Designing a nanobody against a bacterial DUF1653 domain-containing protein

The nanobody covers a largely acidic surface on this bacterial DUF1653 domain-containing protein, where a short helix with hydrophobic side chains lies between strands and charged loops. All structures here are predicted, and each verdict on binding is computed from them rather than measured.

The target sequence: MREVKPNTTWRHFKGATAHVITVAKHSETGEELVIYECTNSENTNHKNGIYARPLDMFLSEVDHDKYPDVKQKYRFELQEIKSVVKK

The starting nanobody: QVQLQESGGGLVQAGGSLRLSCAGSGRTSIINKRAWFRQAPGKEREFVSSIGVYSGSTVYRDSVKGRFTIARDNAANAVYLQMNSLKPEDTAVYYCAARAYEDGSVYWGQGTQVTVSS

The predicted pose of the binder on its target:
Amino acid sequence: MREVKPNTTWRHFKGATAHVITVAKHSETGEELVIYECTNSENTNHKNGIYARPLDMFLSEVDHDKYPDVKQKYRFELQEIKSVVKK
Amino acid sequence: QVQLQESGGGLVQAGGSLRLSCAGSGRTSIINKRAWFRQAPGKEREFVSSIGVYSGSTVYRDSVKGRFTIARDNAANAVYLQMNSLKPEDTAVYYCAARAYEDGSVYWGQGTQVTVSS
Repeated sequence: MREVKPNTTWRHFKGATAHVITVAKHSETGEELVIYECTNSENTNHKNGIYARPLDMFLSEVDHDKYPDVKQKYRFELQEIKSVVKK
Repeated sequence: QVQLQESGGGLVQAGGSLRLSCAGSGRTSIINKRAWFRQAPGKEREFVSSIGVYSGSTVYRDSVKGRFTIARDNAANAVYLQMNSLKPEDTAVYYCAARAYEDGSVYWGQGTQVTVSS
């Protein structure tokens, strides 16, 4: 089970980057929402900006029937912040 | 195209326990949440409990909190509702449900009868 922590960076399967600000609770429904800043969104339908997405959608798998050429298993995958030279 | 099948309903005396199961089949990878609802004769269907498939977060109707426990087994594509300290007011047909955010769908089982006698 993947945990969504504040100040982490995730890659969306369409190529955008999500910088998680926090996980909030919807005041009317109680649903948990991931609050994130989206960048590098030029290949998506979204502008850069701040968005809210249900936690169970954020953590969900890509629908590979709808997107059969996508290799990424999850809609968002955690990115390492820094990668030192590895060889 | 998700299909759900409930089982485990029956007749039980007040104070007793019962465990419901809901098996899922089909395109279950698109499911984000699983839930239990119930409907007594002449009343509207009401929410009982839910669990996030990916998060594991649970929600309970106030009247069942502390008595009912929802659990999931993602490998078996199943959810369970453990019902303890049952009351006559819990008598209803219990339905499992599954929500897919991607297409806006909600899928329902056929229901299982729970009857709690005095």

Residues are numbered sequentially along each chain, without an antibody numbering scheme. Every step changes the binder, starting from the incumbent, the best design so far.

1. What happens with Y to V at position 54 and S to K at position 55, both in CDR2? The variant greatly underperforms in silico and has no reliable pose. In the incumbent, Y54 lies against target L59, S60 and E61, while S55 hydrogen-bonds to target D56. Valine may cover too little surface, and lysine may be too long for the serine's place.

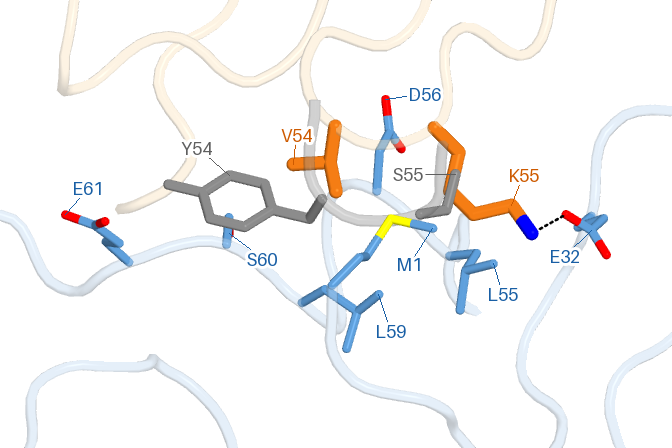
Y to V at position 54 and S to K at position 55 near target L55, D56 and L59, with old side chains gray, new ones orange and target residues blue. Dashes in these pictures mark polar contacts in a single prediction; a bond that most other predictions lack is treated as absent in the text.

2. How do I to M at position 30 in CDR1 and Y to H at position 54 fare? Together they underperform in silico. Binder I30 rests against target D63, and histidine offers a smaller, more polar ring than Y54. Without a dependable pose, neither change can be singled out.

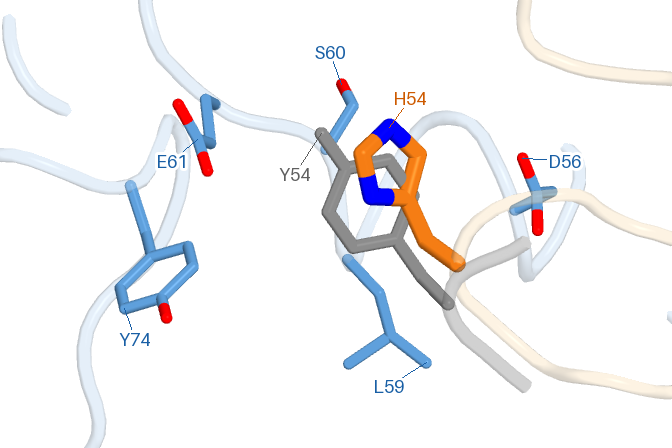
Y to H at position 54, beside target D56, L59, S60 and E61.

3. What about Y to W at position 54 and S to Q at position 57, with R to F at position 99 and A to D at position 100 in CDR3? This design outperforms in silico and becomes the incumbent. W54 keeps the tyrosine's contacts and also packs against target D56. Where S57 hydrogen-bonded to target E32, the longer Q57 lies along it and bonds to the backbone of G30 and E32. Positions 99 and 100 make no lasting contact before or after, so CDR2 is the likelier source of the gain.

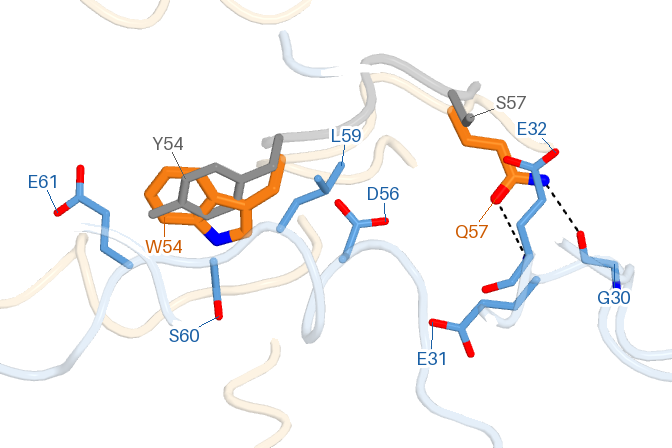
Y to W at position 54 and S to Q at position 57, with target G30, E32, D56 and L59.

4. What follows from R to H at position 27 in CDR1 and Y to L at position 101 in CDR3? The pair underperforms badly in silico, leaving the pose uncertain. R27 forms salt bridges with target D63 and D65, which a shorter, mostly neutral histidine is unlikely to keep. Y101 packs against target E31, P54 and M57 and hydrogen-bonds to E31, whereas leucine has neither ring nor hydroxyl.

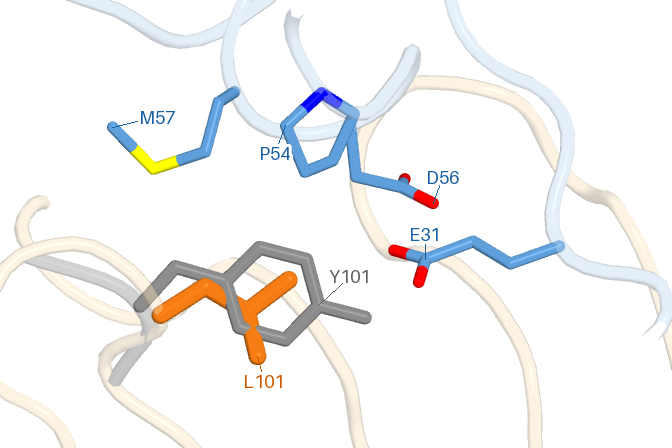
Y to L at position 101, near target E31, P54 and M57.

5. How does the binder respond to Y to K at position 101 and E to V at position 102? It underperforms in silico by a wide margin, with no trustworthy placement. Lysine might suit an acidic neighbour, but it lacks the tyrosine's flat face. Valine cannot make the salt bridges that binder E102 forms with target K66 and R75.

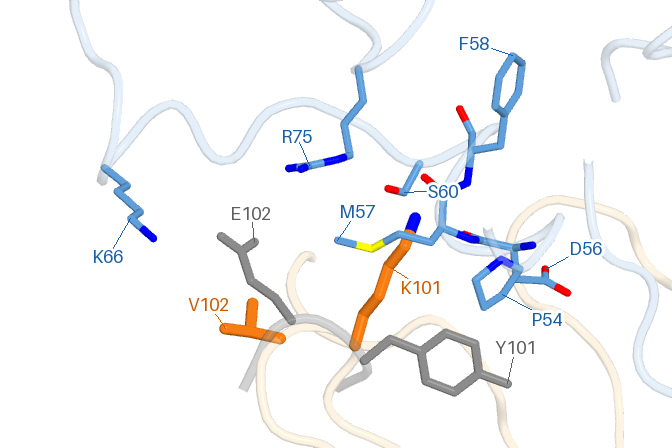
Y to K at position 101 and E to V at position 102, overlaid on the earlier pose near target M57, K66 and R75.

6. What do G to A at position 52 and V to K at position 53 do to CDR2? The result greatly underperforms in silico, and no clear pose emerges. G52 only grazes target D56, and V53 bonds to it through the backbone. The old contacts explain little, though added bulk could disturb the loop's shape.

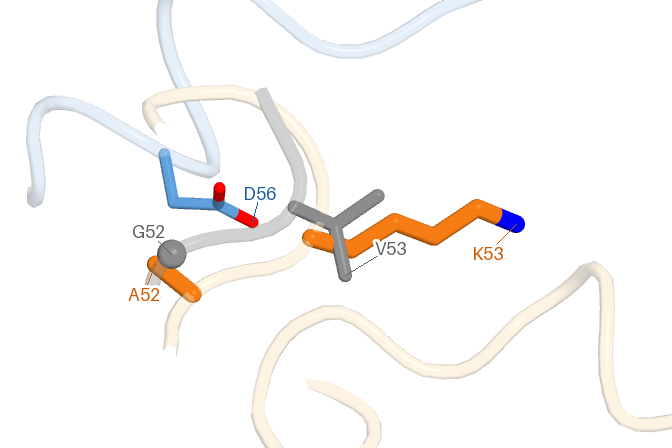
G to A at position 52 and V to K at position 53, beside target D56.

7. What comes of Q to H at position 57 and V to I at position 59? The combination outperforms in silico and is carried forward. H57 keeps the bond to the backbone of target G30 and the packing against E32, but loses the bond to E32's backbone. V59 had no persistent contact, while I59, one carbon larger, reaches target G30 and E31. That extra reach plausibly accounts for the gain.

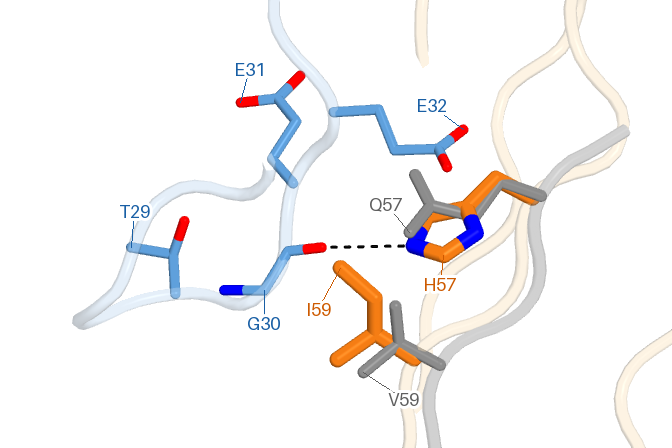
Q to H at position 57 and V to I at position 59, with target G30, E31 and E32.

8. Where do W to Y at position 54, H to S at position 57, I to V at position 59 and D to S at position 100 lead? The design underperforms heavily in silico. Y54 gains a bond to the backbone of target E61 but stops packing against D56. S57 bonds to target E32 but lets go of G30, V59 merely brushes the surface, and position 100 stays out of contact. Binder Y101 and E102 lose some packing too. A new salt bridge from binder K33 to target E31 apparently cannot offset the looser fit.

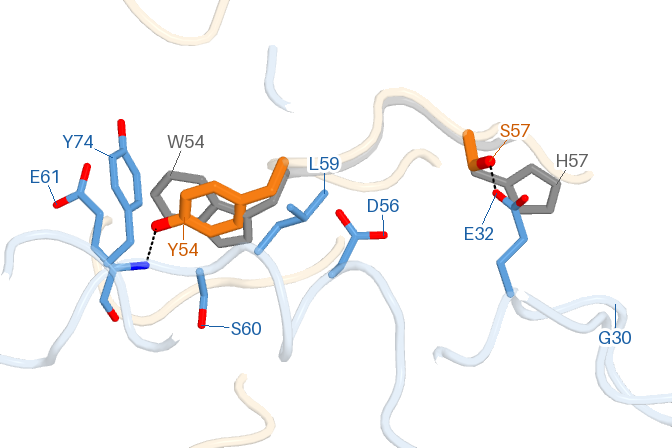
W to Y at position 54 and H to S at position 57, near target G30, E32, D56 and E61.

9. What is the effect of G to N at position 56 with H to Q at position 57? This variant outperforms in silico and takes over as incumbent. Q57 again bonds to the backbone of both target G30 and E32, which may suit this strand better than histidine's single bond. N56, like the glycine, hardly meets target M1 and D56, so its role is unclear. The gain comes even though binder I59 loses contact with target G30 and binder E102 sits near the like-charged target D63.

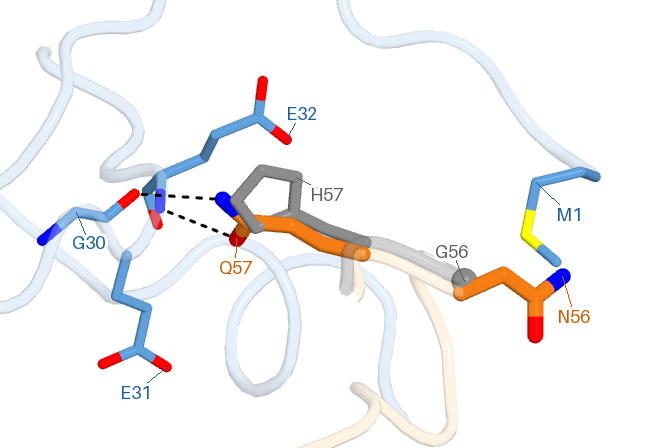
G to N at position 56 and H to Q at position 57, with target M1, G30 and E32.

10. How do I to Y at position 59 and Y to N at position 101 compare? They underperform sharply in silico and yield no credible pose. Both original residues pack against target E31. Tyrosine could crowd position 59, while asparagine is probably too short to span target E31, P54 and M57.

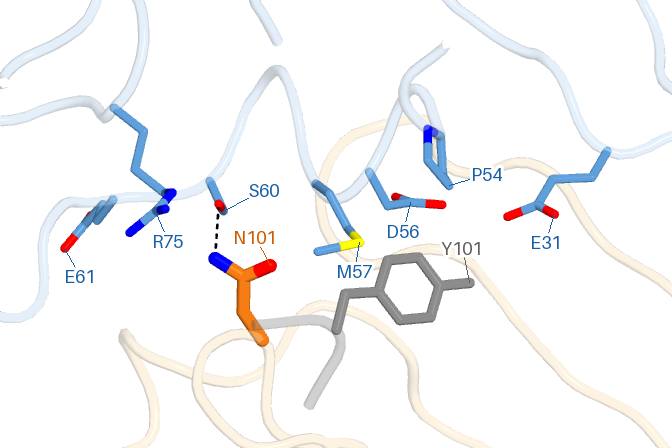
Y to N at position 101, near target E31, P54 and M57.

11. What about G to Y at position 52, W to L at position 54, N to K at position 56 and Y to W at position 101? The set greatly underperforms in silico, with its placement unresolved. Two larger side chains arrive beside target D56, the broad ring over target L59 disappears, and the hydroxyl-bearing residue that bonds to target E31 is replaced. Any of these could be responsible.

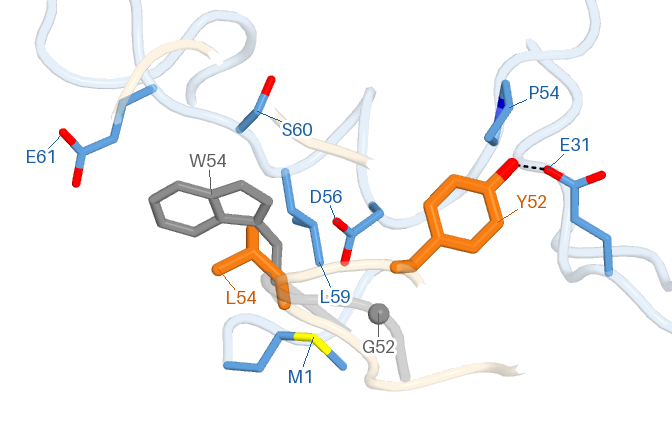
G to Y at position 52 and W to L at position 54, with target D56, L59 and S60.

12. What happens with R to Q at position 27, S to F at position 55, I to T at position 59 and E to R at position 102? The variant underperforms severely in silico and finds no convincing pose. Glutamine removes the charge facing target D63 and D65, and arginine brings a positive charge toward target K66 and R75. Phenylalanine lacks the serine's hydroxyl for target D56, and threonine offers less packing against target E31.

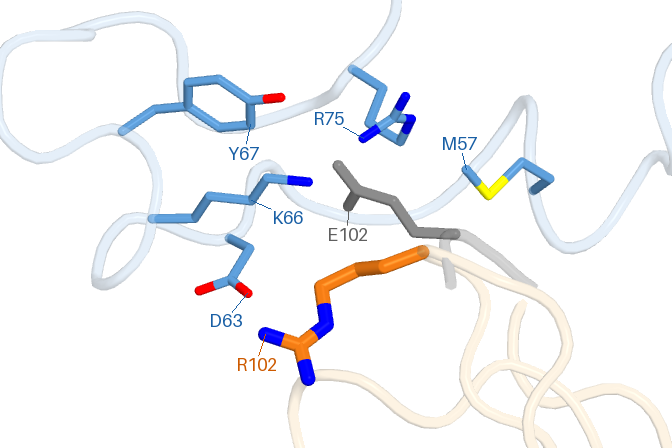
E to R at position 102, overlaid on the earlier pose near target D63, K66 and R75.

13. How does the binder do with W to Y at position 54 and Q to S at position 57? It underperforms in silico. Y54 touches the same target residues as W54 and adds a bond to the backbone of E61, and binder I59 regains target G30. S57, however, trades glutamine's packing and two backbone partners for a bond to target E32 alone. This supports W54 and Q57 as a pair, with the contacts pointing more toward position 57.

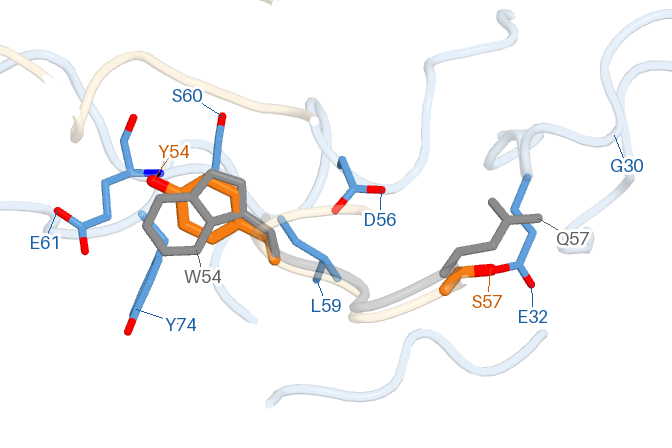
W to Y at position 54 and Q to S at position 57, with target G30, E32, L59 and E61.

14. What follows from N to S at position 32 in CDR1 and Q to L at position 57? The design underperforms in silico by a large margin, and its pose is unreliable. Binder N32 bonds to the backbone of target D56, which serine may not reach. Leucine is about glutamine's size, but its side chain cannot hydrogen-bond to the target's strand.

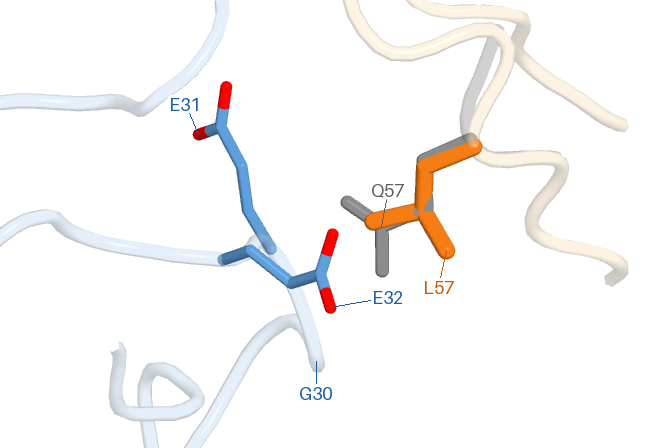
Q to L at position 57, overlaid on the earlier pose beside target G30, E31 and E32.

15. What do N to Y at position 32 and W to Y at position 54 bring? The pair greatly underperforms in silico. Y32 packs against target D56 and M57 but gives up the bond to D56's backbone, while Y54 again adds its bond to target E61. Binder Y101 loses target E31 and P54 and now touches R75, suggesting that the new ring at position 32 displaces it.

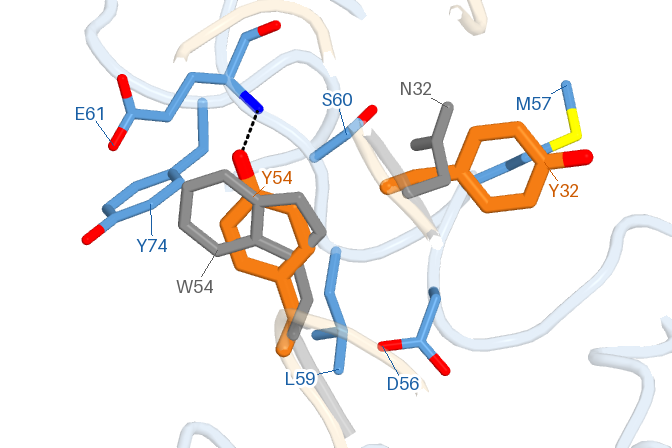
N to Y at position 32 and W to Y at position 54, near target D56, M57 and E61.

16. How about I to L at position 30, W to Q at position 54, S to T at position 55 and I to V at position 59? In silico this underperforms markedly, with no settled pose. I30 only skims target D63, so the other changes seem likelier causes. Glutamine removes the ring over target L59, threonine adds a methyl near target L55 and D56, and valine shortens the reach toward target E31.

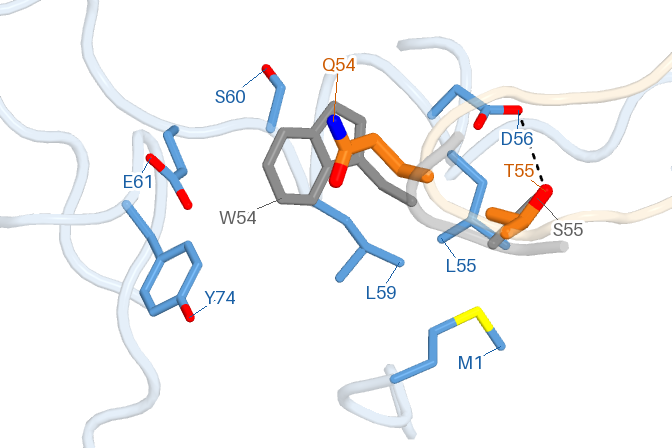
W to Q at position 54 and S to T at position 55, with target L55, D56 and L59.

17. What comes of S to D at position 55 and N to D at position 56? The variant strongly underperforms in silico and cannot be placed with confidence. Both changes put negative charge near target D56, and one replaces a serine that hydrogen-bonds to it. Repulsion is a reasonable inference.

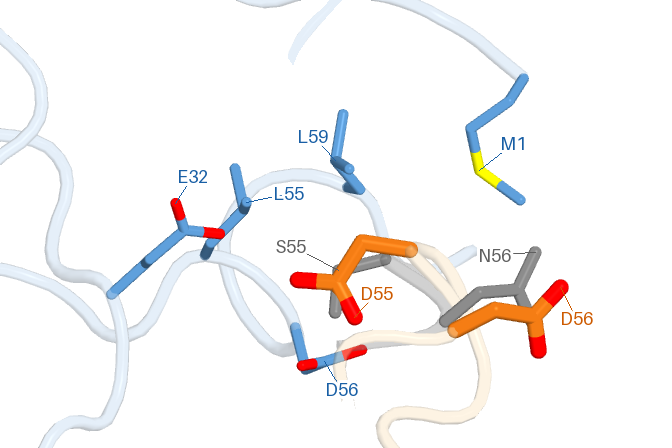
S to D at position 55 and N to D at position 56, overlaid on the earlier pose near target E32, L55 and D56.

The best design overall comes from step 9. It carries W54, N56, Q57, I59, F99 and D100, and far outperforms the start in silico, although its predicted interface is only moderately confident.

Its sequence: QVQLQESGGGLVQAGGSLRLSCAGSGRTSIINKRAWFRQAPGKEREFVSSIGVWSNQTIYRDSVKGRFTIARDNAANAVYLQMNSLKPEDTAVYYCAAFDYEDGSVYWGQGTQVTVSS

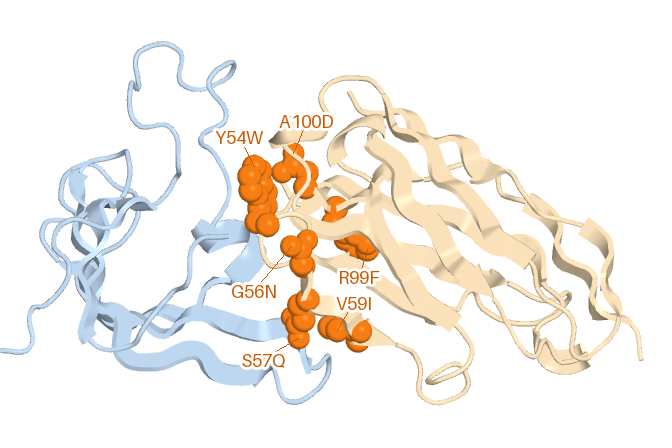
The final complex, with the target pale blue, the binder pale orange and side chains that differ from the start as orange spheres.

What does this target want from a binder? Because changes always came in groups, each preference is an inference. The predictions favor surrounding target D56 with hydrogen bonds, from binder N32, a small S55 and the backbone of positions 53 to 55. They favor a broad aromatic at position 54, preferably tryptophan, over target L59, S60 and E61. Along the strand at target G30 to E32, they favor a long, neutral hydrogen-bonding side chain at position 57, such as glutamine, and isoleucine at position 59. Binder Y101 spans target E31, P54 and M57, while opposite charges pair binder R27 with target D63 and D65, and binder E102 with target K66 and R75.

The predictions argue against acids near target D56, added bulk at binder positions 32, 52 and 55, a non-aromatic residue at position 54, replacing Y101, and removing either set of salt bridges.